# Editing a nanobody against a DUF2922 domain-containing protein from Bacillales

Target sequence: MVKVLQLQFKTASDKNYTLSVDAPKDSLTEQEISNAMVAIIDSEVFLVRGEPIATIKGAQIVDRQVTEYLVQA

Starting nanobody, numbered sequentially along the chain: EVQLVESGGGLVQPGGSLTLSCAASGSISSLDVMAWYRQAPGKKRELVAGIGFVNLTNYADSVKGRFTISRDNAKNSVYLQMNSLRAEDTAVYYCAVYDYEYRRGWHWGQGTLVTVSS

Modelled complex:
């Protein structure tokens, strides 16, 4: 199983920025994800292409599961 | 209350290396933002490096390629590996954490002095 957490932001100039997390901990809650995104914005430490991250656009988990079948005729 | 204690500062020659460590004496979360700042005499405190959720990092232009920030959440610690040190890197280095949940602000250590001189 492979999960990817995608944290979606807007920069100060209204451009998209998505931070992807491979294999996030299963125990992350929506509130924890929101708080982490707020901390990224409010700390003002991080820049994308030289400009601040300004707003949260959204967040999602993409959880891909593959079931392989042995198909014999 | 989170308390931050820096260590690893000292005197080093130009071109040398140092590793700064910062230990937190409270609960910190992998969701917090942690950073190293520095202040040289007569200058404003400036960001050196920051690390956030999922090891999102940022570095001041003056240290890119020479300094590396990292964290060990199991030890409540953040580190700054400083390589290729220059006289301009002489400063008091402060560890800081941005507490996203309880106090909604920065918490600072007392600082550790790094002197780069022959």
């Amino acid at each position: 199983m492979v999960k990817v957490l995608q944290l979606q932001f807007k920069t100060a100039s209204d451009k998209n920025y998505t931070l992807s997390v491979d294999a996030p901990k299963d125990s992350l809650t929506e509130q924890e994800i929101s708080n982490a995104m707020v901390a990224i914005i409010d700390s003002e430490v991080f820049l994308v292409r030289g400009e601040p991250i300004a707003t949260i656009k959204g967040a999602q988990i993409v959880d891909r599961q593959v079931t392989e079948y042995l198909v014999q005729a | 209350e989170v308390q931050l204690v820096e260590s690893g500062g000292g005197l080093v020659q130009p071109g040398g290396s140092l590793t700064l460590s910062c230990a937190a004496s409270g609960s910190i979360s992998s969701l917090d933002v942690m950073a190293w700042y520095r202040q040289a005499p007569g200058k404003k405190r400036e960001l050196v490096a920051g690390i956030g959720f999922v090891n999102l990092t940022n570095y001041a232009d003056s240290v890119k390629g020479r300094f590396t920030i990292s964290r060990d959440n199991a030890k409540n610690s953040v580190y700054l590996q400083m390589n290729s040190l220059r006289a301009e890197d002489t400063a008091v280095y402060y560890c800081a954490v941005y507490d996203y949940e309880y106090r909604r602000g920065w918490h600072w250590g007392q600082g550790t002095l790094v002197t780069v001189s022959s």

All structures and binding outcomes described here were computed, and none was measured in an assay.

## Step 1: S30R/L31F/G52A

S30R/L31F/G52A was expected to improve binding. In CDR1, R30 reached the target's P24, where serine had made no lasting contact, and F31 kept target A36 while exchanging E32 for L28. In CDR2, glycine had only grazed target F46, whereas the methyl group of A52 rested against I40 and F46. Fuller hydrophobic packing probably helped, although no single edit could be credited. This variant became the parent sequence.

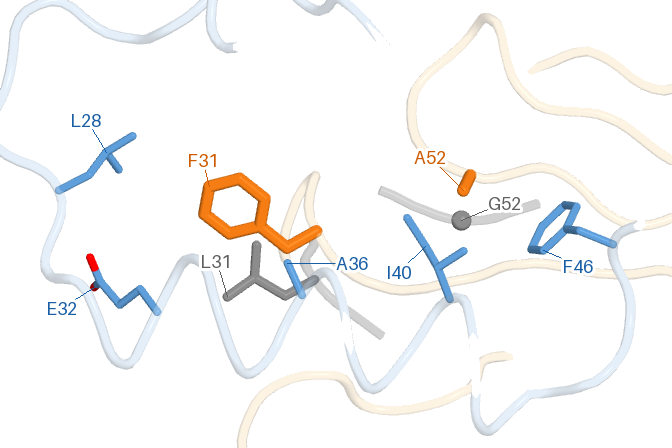
L31F and G52A near target L28, E32, A36, I40 and F46, with old side chains gray, new ones orange and target residues blue. The close-ups each come from a single predicted structure, whose polar contacts are dashed; a bond that most other predictions lack is treated as absent in the text.

## Step 2: F31V/G50A/N58R

When F31V/G50A/N58R was introduced into the parent sequence, predicted binding weakened. The smaller V31 touched target E32 in place of L28, and A50 settled against target V45. R58 stayed on target F46 but lost L47 and the hydrogen bond that asparagine had made to the V45 backbone, a plausible cost. The edits were discarded.

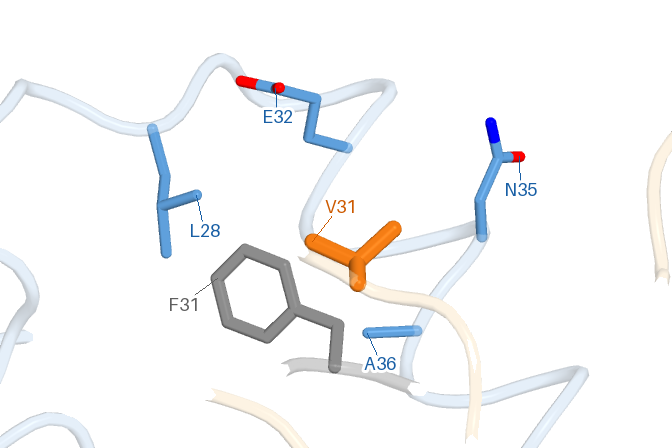
F31V beside target L28, E32, N35 and A36.

## Step 3: F31V/F53G/R103Y

The binder was modified through F31V/F53G/R103Y, and its computed affinity fell. F53 had lain against the target's hydrophobic L7, L19, V21 and I40, and glycine kept none of this. V31 also lost touch with the target, while position 103 was unengaged before and after. Removing the aromatic packing was the likely cause, and the parent sequence stayed.

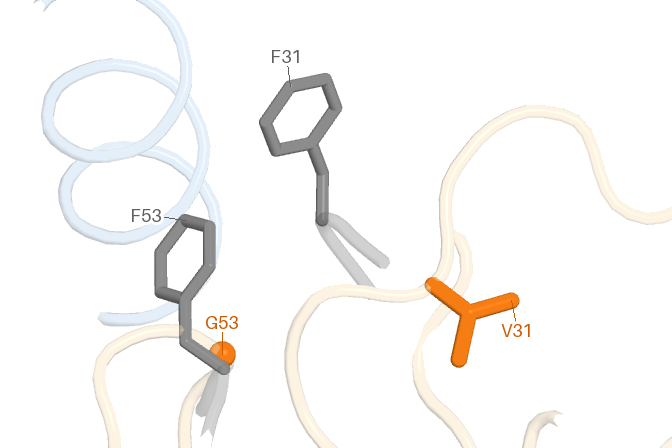
F53G and F31V, with the old binder laid onto the new pose and no target residue close enough to draw.

## Step 4: V54L/Y102R/W106L

With V54L/Y102R/W106L present, the binder's hold was predicted to tighten. L54 reached target V21 and L28, where the shorter valine had lacked a stable partner. L106 only brushed target S43 and V45, which tryptophan had covered, and position 102 remained out of contact.

Elsewhere, binder R30 gained target E32 and binder A35 gained V45, while binder F31 moved from L28 and A36 to N35 and binder V33 lost I40. Leucine's longer hydrophobic reach at 54 may have mattered, but its effect was not isolated. All three edits entered the parent sequence.

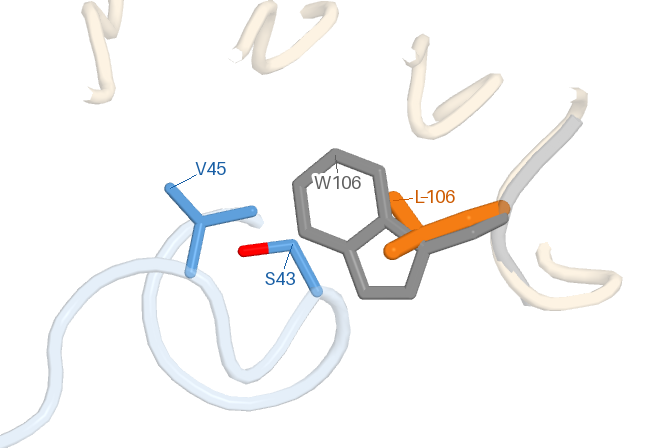
W106L near target S43 and V45, with the old binder laid onto the new pose.

## Step 5: V33L/L56W/L106M

Once V33L/L56W/L106M was in place, the modelled binder held the target far more loosely. L33 traded target A39 for I40 and F46, W56 added target L5 and L7, and M106 leaned on S43. However, binder R30, A35 and L54 lost their packing with E32, V45 and L28, respectively. The extra bulk may have unseated these other residues. No edit was kept.

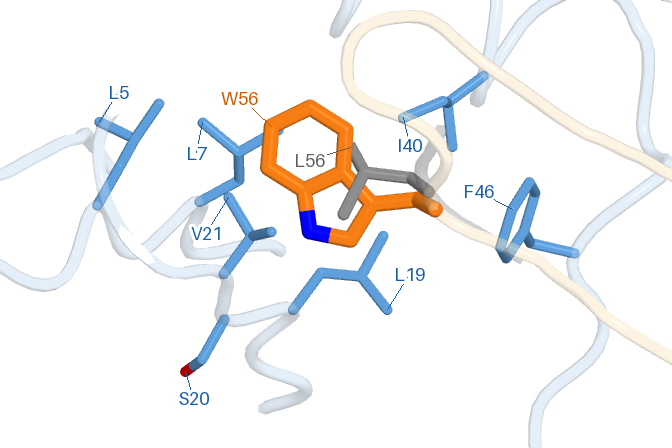
L56W among target L5, L7, L19, V21 and F46.

## Step 6: V33T/A35G/Y98W

V33T/A35G/Y98W was expected to weaken binding greatly. T33 and W98 both lost the target's A39, and G35, lacking alanine's methyl group, lost target V45. A more polar residue at 33 and a gap at 35 probably suited these nonpolar partners poorly. The parent sequence was retained.

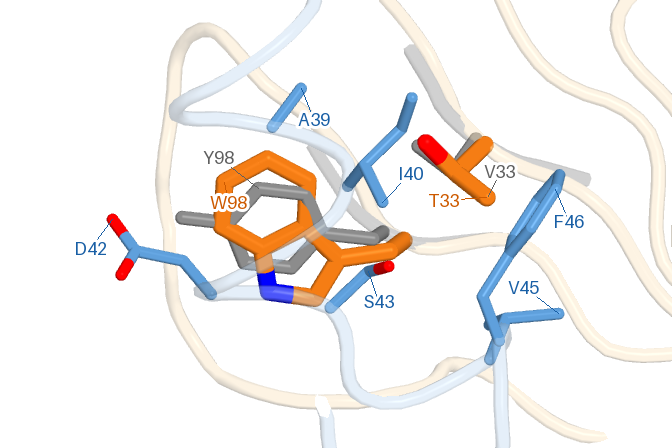
V33T and Y98W near target A39, D42, S43 and V45.

## Step 7: Y100P/R102E/L106N

When Y100P/R102E/L106N was introduced, predicted binding weakened sharply. Y100 had lain along N35, V38 and A39 of the target helix and formed a hydrogen bond to N35. Proline, with no polar side-chain group, lost that bond and the V38 contact. Neither E102 nor N106 engaged the target, and binder R30, F31 and A35 lost packing as well. The variant was set aside.

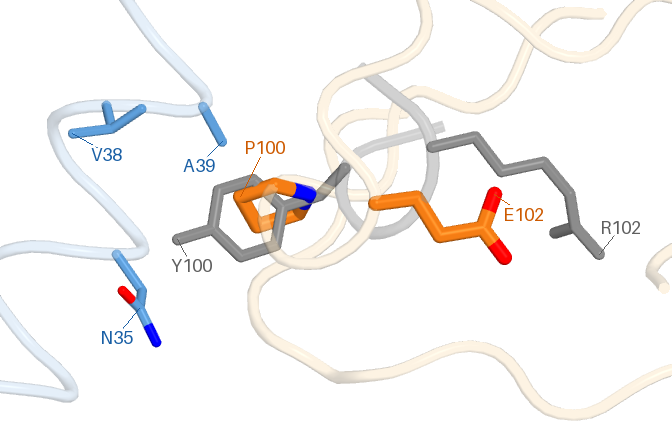
Y100P and R102E with target N35, V38 and A39.

## Step 8: G50I/F53I/N58K

G50I/F53I/N58K altered the binder, and its computed affinity fell steeply. I50 pressed on target V45 and F46, but I53 kept only A36, giving up the phenyl ring's contacts with L28 and E32. K58 formed a hydrogen bond to target Y17 instead of the V45 backbone, and binder R30 lost its salt bridge with E32. The new contacts apparently could not replace the old, and the edits were dropped.

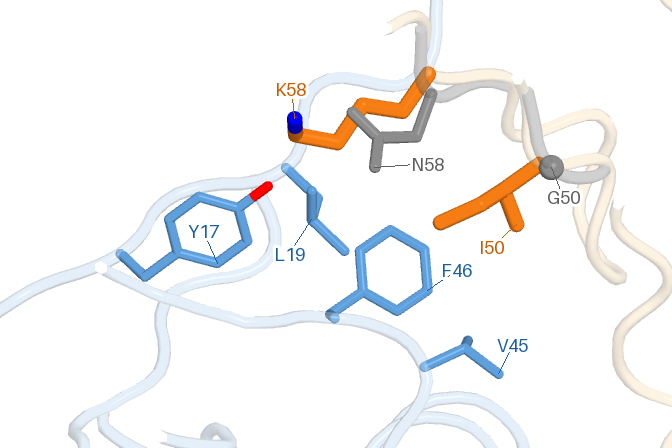
N58K and G50I near target Y17, L19, V45 and F46, with the old binder laid onto the new pose.

## Step 9: A35Y/T57Y/R103K

With A35Y/T57Y/R103K present, the binder's hold was predicted to loosen greatly. The variant could not be placed reliably, so its contacts were unknown. In the parent sequence, T57 and R103 only skimmed the target, while A35 sat against target V45, where a tyrosine ring may not have fitted. Nothing was carried forward.

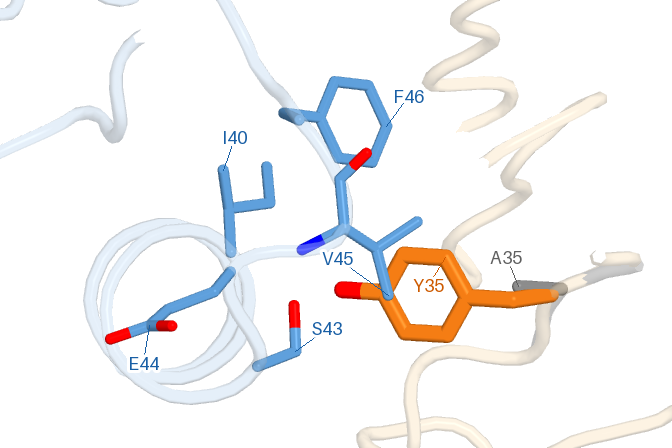
A35Y near target I40, S43, V45 and F46, with the variant laid onto the earlier design's pose.

## Step 10: R30K/F31N/L54Q

Once R30K/F31N/L54Q was made, the modelled binder bound more loosely. K30 preserved the salt bridge to target E32 without arginine's packing, and N31 barely reached E32 and N35, on which phenylalanine had rested. Q54 kept target V21 and L28 and added a hydrogen bond to the K25 backbone. That bond seemingly did not offset the thinner CDR1 packing, and the parent sequence stood.

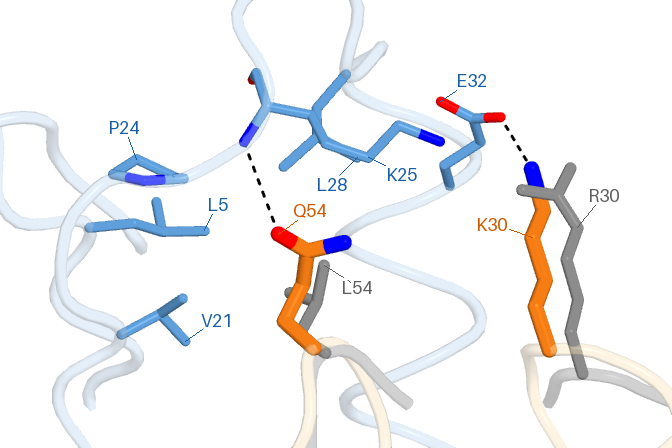
L54Q and R30K near target V21, K25, L28 and E32.

## Step 11: A35F/Y98T/R103N

A35F/Y98T/R103N was expected to weaken binding severely, and no dependable bound arrangement emerged. Binder position 35 again carried a ring where alanine had met target V45, and threonine was probably too short to replace Y98 across target A39, D42 and S43. Binder R103 had been peripheral. The edits were rejected.

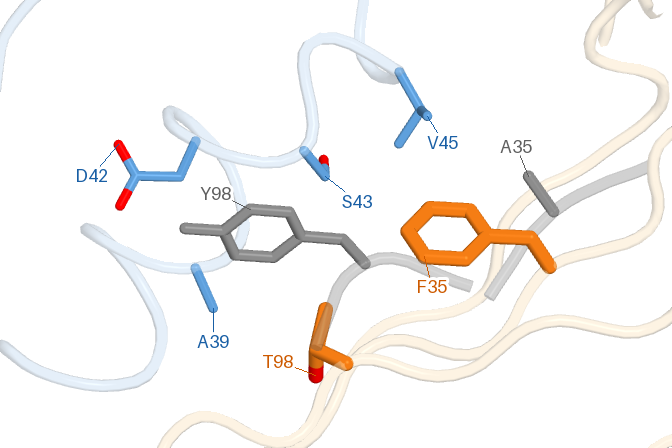
Y98T and A35F with target A39, D42, S43 and V45.

## Step 12: L54F/L56F/Y98Q

When L54F/L56F/Y98Q was introduced, predicted binding became much weaker. F54 added target L5 and P24, and F56 added L7 and S20. Meanwhile Q98 lost target A39, and binder R30, F31 and A35 lost packing. As in step 5, wider coverage of the target's strands may have come at the expense of the fit elsewhere. The parent sequence was unchanged.

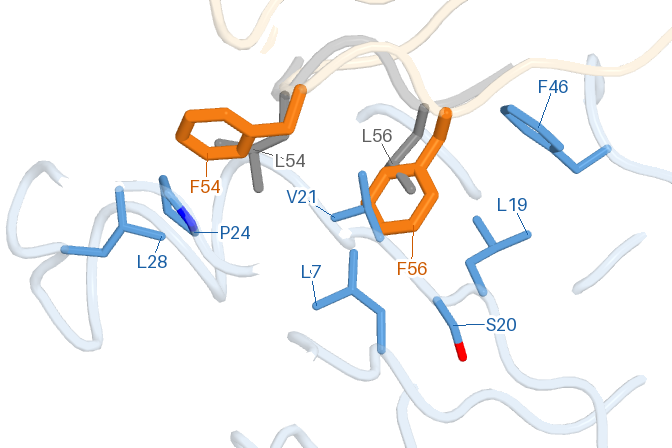
L56F and L54F among target L7, L19, V21, P24 and L28.

## Step 13: R30I/Y100L/L106R

The binder was changed through R30I/Y100L/L106R, and its computed affinity dropped sharply. Uncharged I30 lost the salt bridge and packing with target E32. L100 still covered target N35, V38 and A39 but made no hydrogen bond, and R106 merely grazed S43. The result suggested that hydrophobic side chains could not stand in for these polar interactions. The variant was not kept.

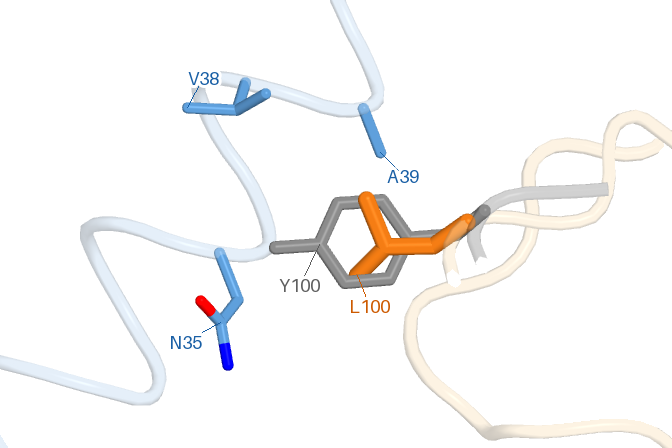
Y100L against target N35, V38 and A39.

## Step 14: D32N/Y100P/L106N

With D32N/Y100P/L106N present, the binder's hold was predicted to loosen. P100 retained only target A39, losing V38 and the bond to N35, while binder N32 and N106 had no lasting partners. The decline was smaller than in step 7, which had R102E in place of D32N, but direct contacts did not explain the difference. These edits were also dropped.

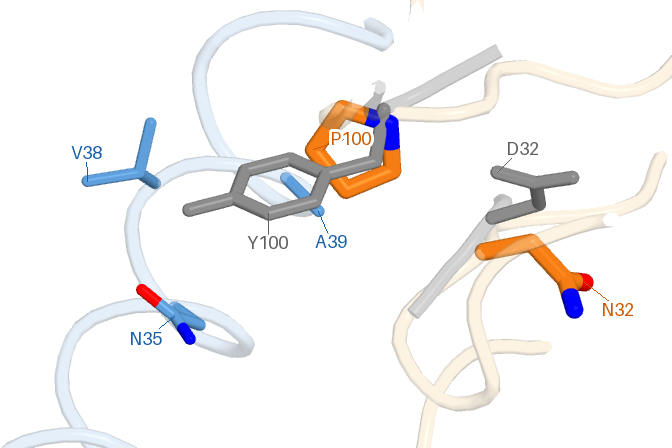
Y100P and D32N with target N35, V38 and A39.

## Step 15: L56T/N58L/Y98V

Once L56T/N58L/Y98V was in place, the binder was predicted to bind far more loosely, and its position on the target was uncertain. Threonine offered less hydrophobic surface for target L19, V21 and F46, leucine could not reproduce asparagine's side-chain hydrogen bonding, and valine lacked tyrosine's reach along the target helix. Any of these could have contributed. The parent sequence remained.

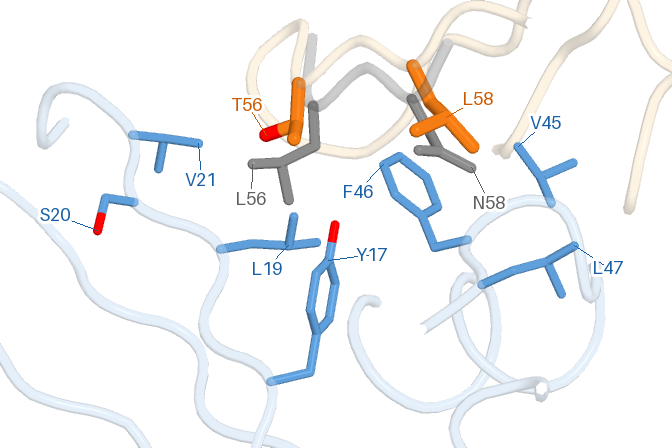
L56T and N58L near target L19, V21, V45 and F46.

## Step 16: V33G/L54T/Y100V

V33G/L54T/Y100V was expected to weaken binding greatly, and it gave no trustworthy model of the complex. Each edit shortened a contacting side chain: V33 had met target A39, S43 and V45, L54 had met V21 and L28, and Y100 had bonded to N35. Too much packing was probably removed at once, and the edits were discarded.

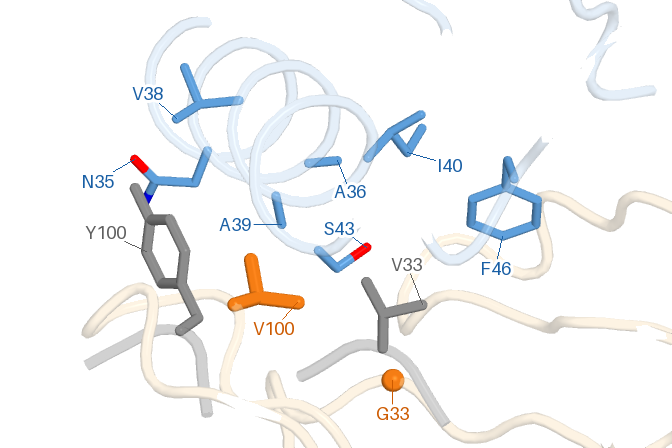
Y100V and V33G near target N35, V38, A39 and S43.

## Step 17: L56I/R102S/L106N

When L56I/R102S/L106N was introduced, predicted binding weakened. I56 touched target L19, V21 and F46 just as leucine had, position 102 stayed free, and N106 lost only a glancing contact with target S43 and V45. These small changes did not clearly explain the outcome. The parent sequence was kept.

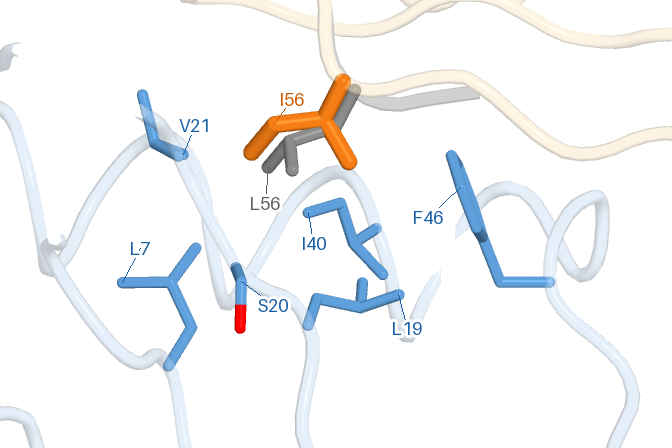
L56I beside target L19, V21 and F46.

## Step 18: F31R/A35W/N58W

F31R/A35W/N58W modified the binder, and its computed affinity fell steeply. No reliable placement was found. The edits removed the ring that had rested on target E32 and N35 and put tryptophans where smaller residues had met V45 and F46. Crowding at that target loop was a plausible cause, and the variant was set aside.

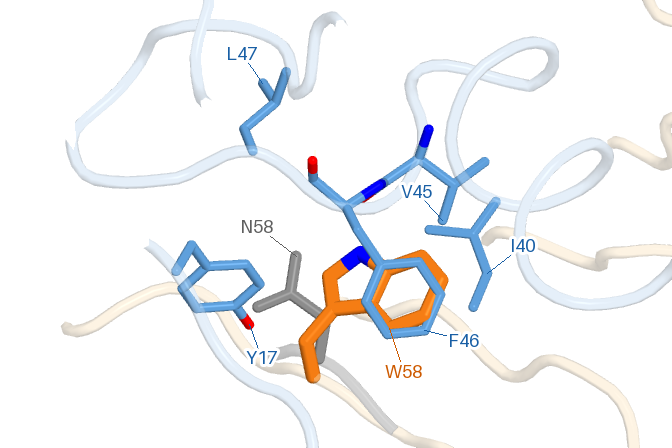
N58W near target Y17, V45, F46 and L47, with the variant laid onto the earlier design's pose.

## The final design

The best design came from step 4 and carried S30R/L31F/G52A/V54L/Y102R/W106L. It was predicted to bind far better than the starting nanobody, with moderate confidence in the modelled interface.

Final sequence: EVQLVESGGGLVQPGGSLTLSCAASGSISRFDVMAWYRQAPGKKRELVAGIAFLNLTNYADSVKGRFTISRDNAKNSVYLQMNSLRAEDTAVYYCAVYDYERRRGLHWGQGTLVTVSS

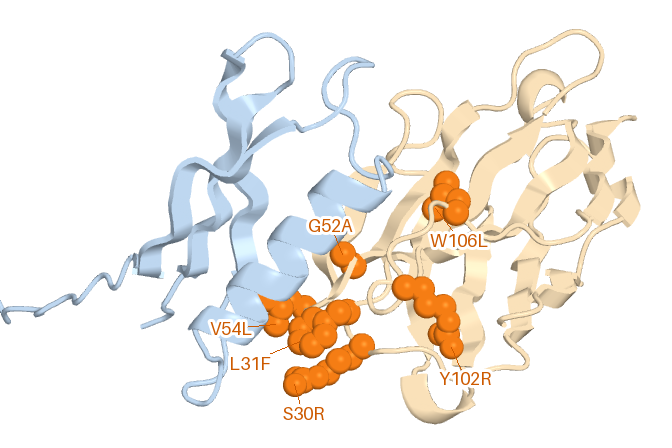
The whole final complex, with the target pale blue, the binder pale orange and side chains that differ from the start as orange spheres.

## What the predictions favored

Because edits always came in groups, the preference at any one position was an inference. Along the target helix, the predictions favored packing combined with specific polar interactions. Binder R30 formed a salt bridge with E32, and Y100 formed a hydrogen bond to N35. The binder's aromatic F31, F53 and Y98 covered more of the helix between E32 and S43.

Against target L19, V21 and L28, the favored design had leucines at binder positions 54 and 56. Around the target's V45 and F46 loop, it had compact side chains: valine at 33, alanine at 35 and 52, and asparagine at 58 for the hydrogen bond to the V45 backbone. The binder's framework L47 also supported V45.

The predictions argued most consistently against aromatic residues at binder position 35, which always accompanied the loss of a reliable complex. They also disfavored variants that put rings at 56, removed rings from 31, 53, 98 or 100, or replaced N58. Added contacts were not enough on their own, and the favored design filled hydrophobic space while keeping its hydrogen bonds to the target's helix and loop.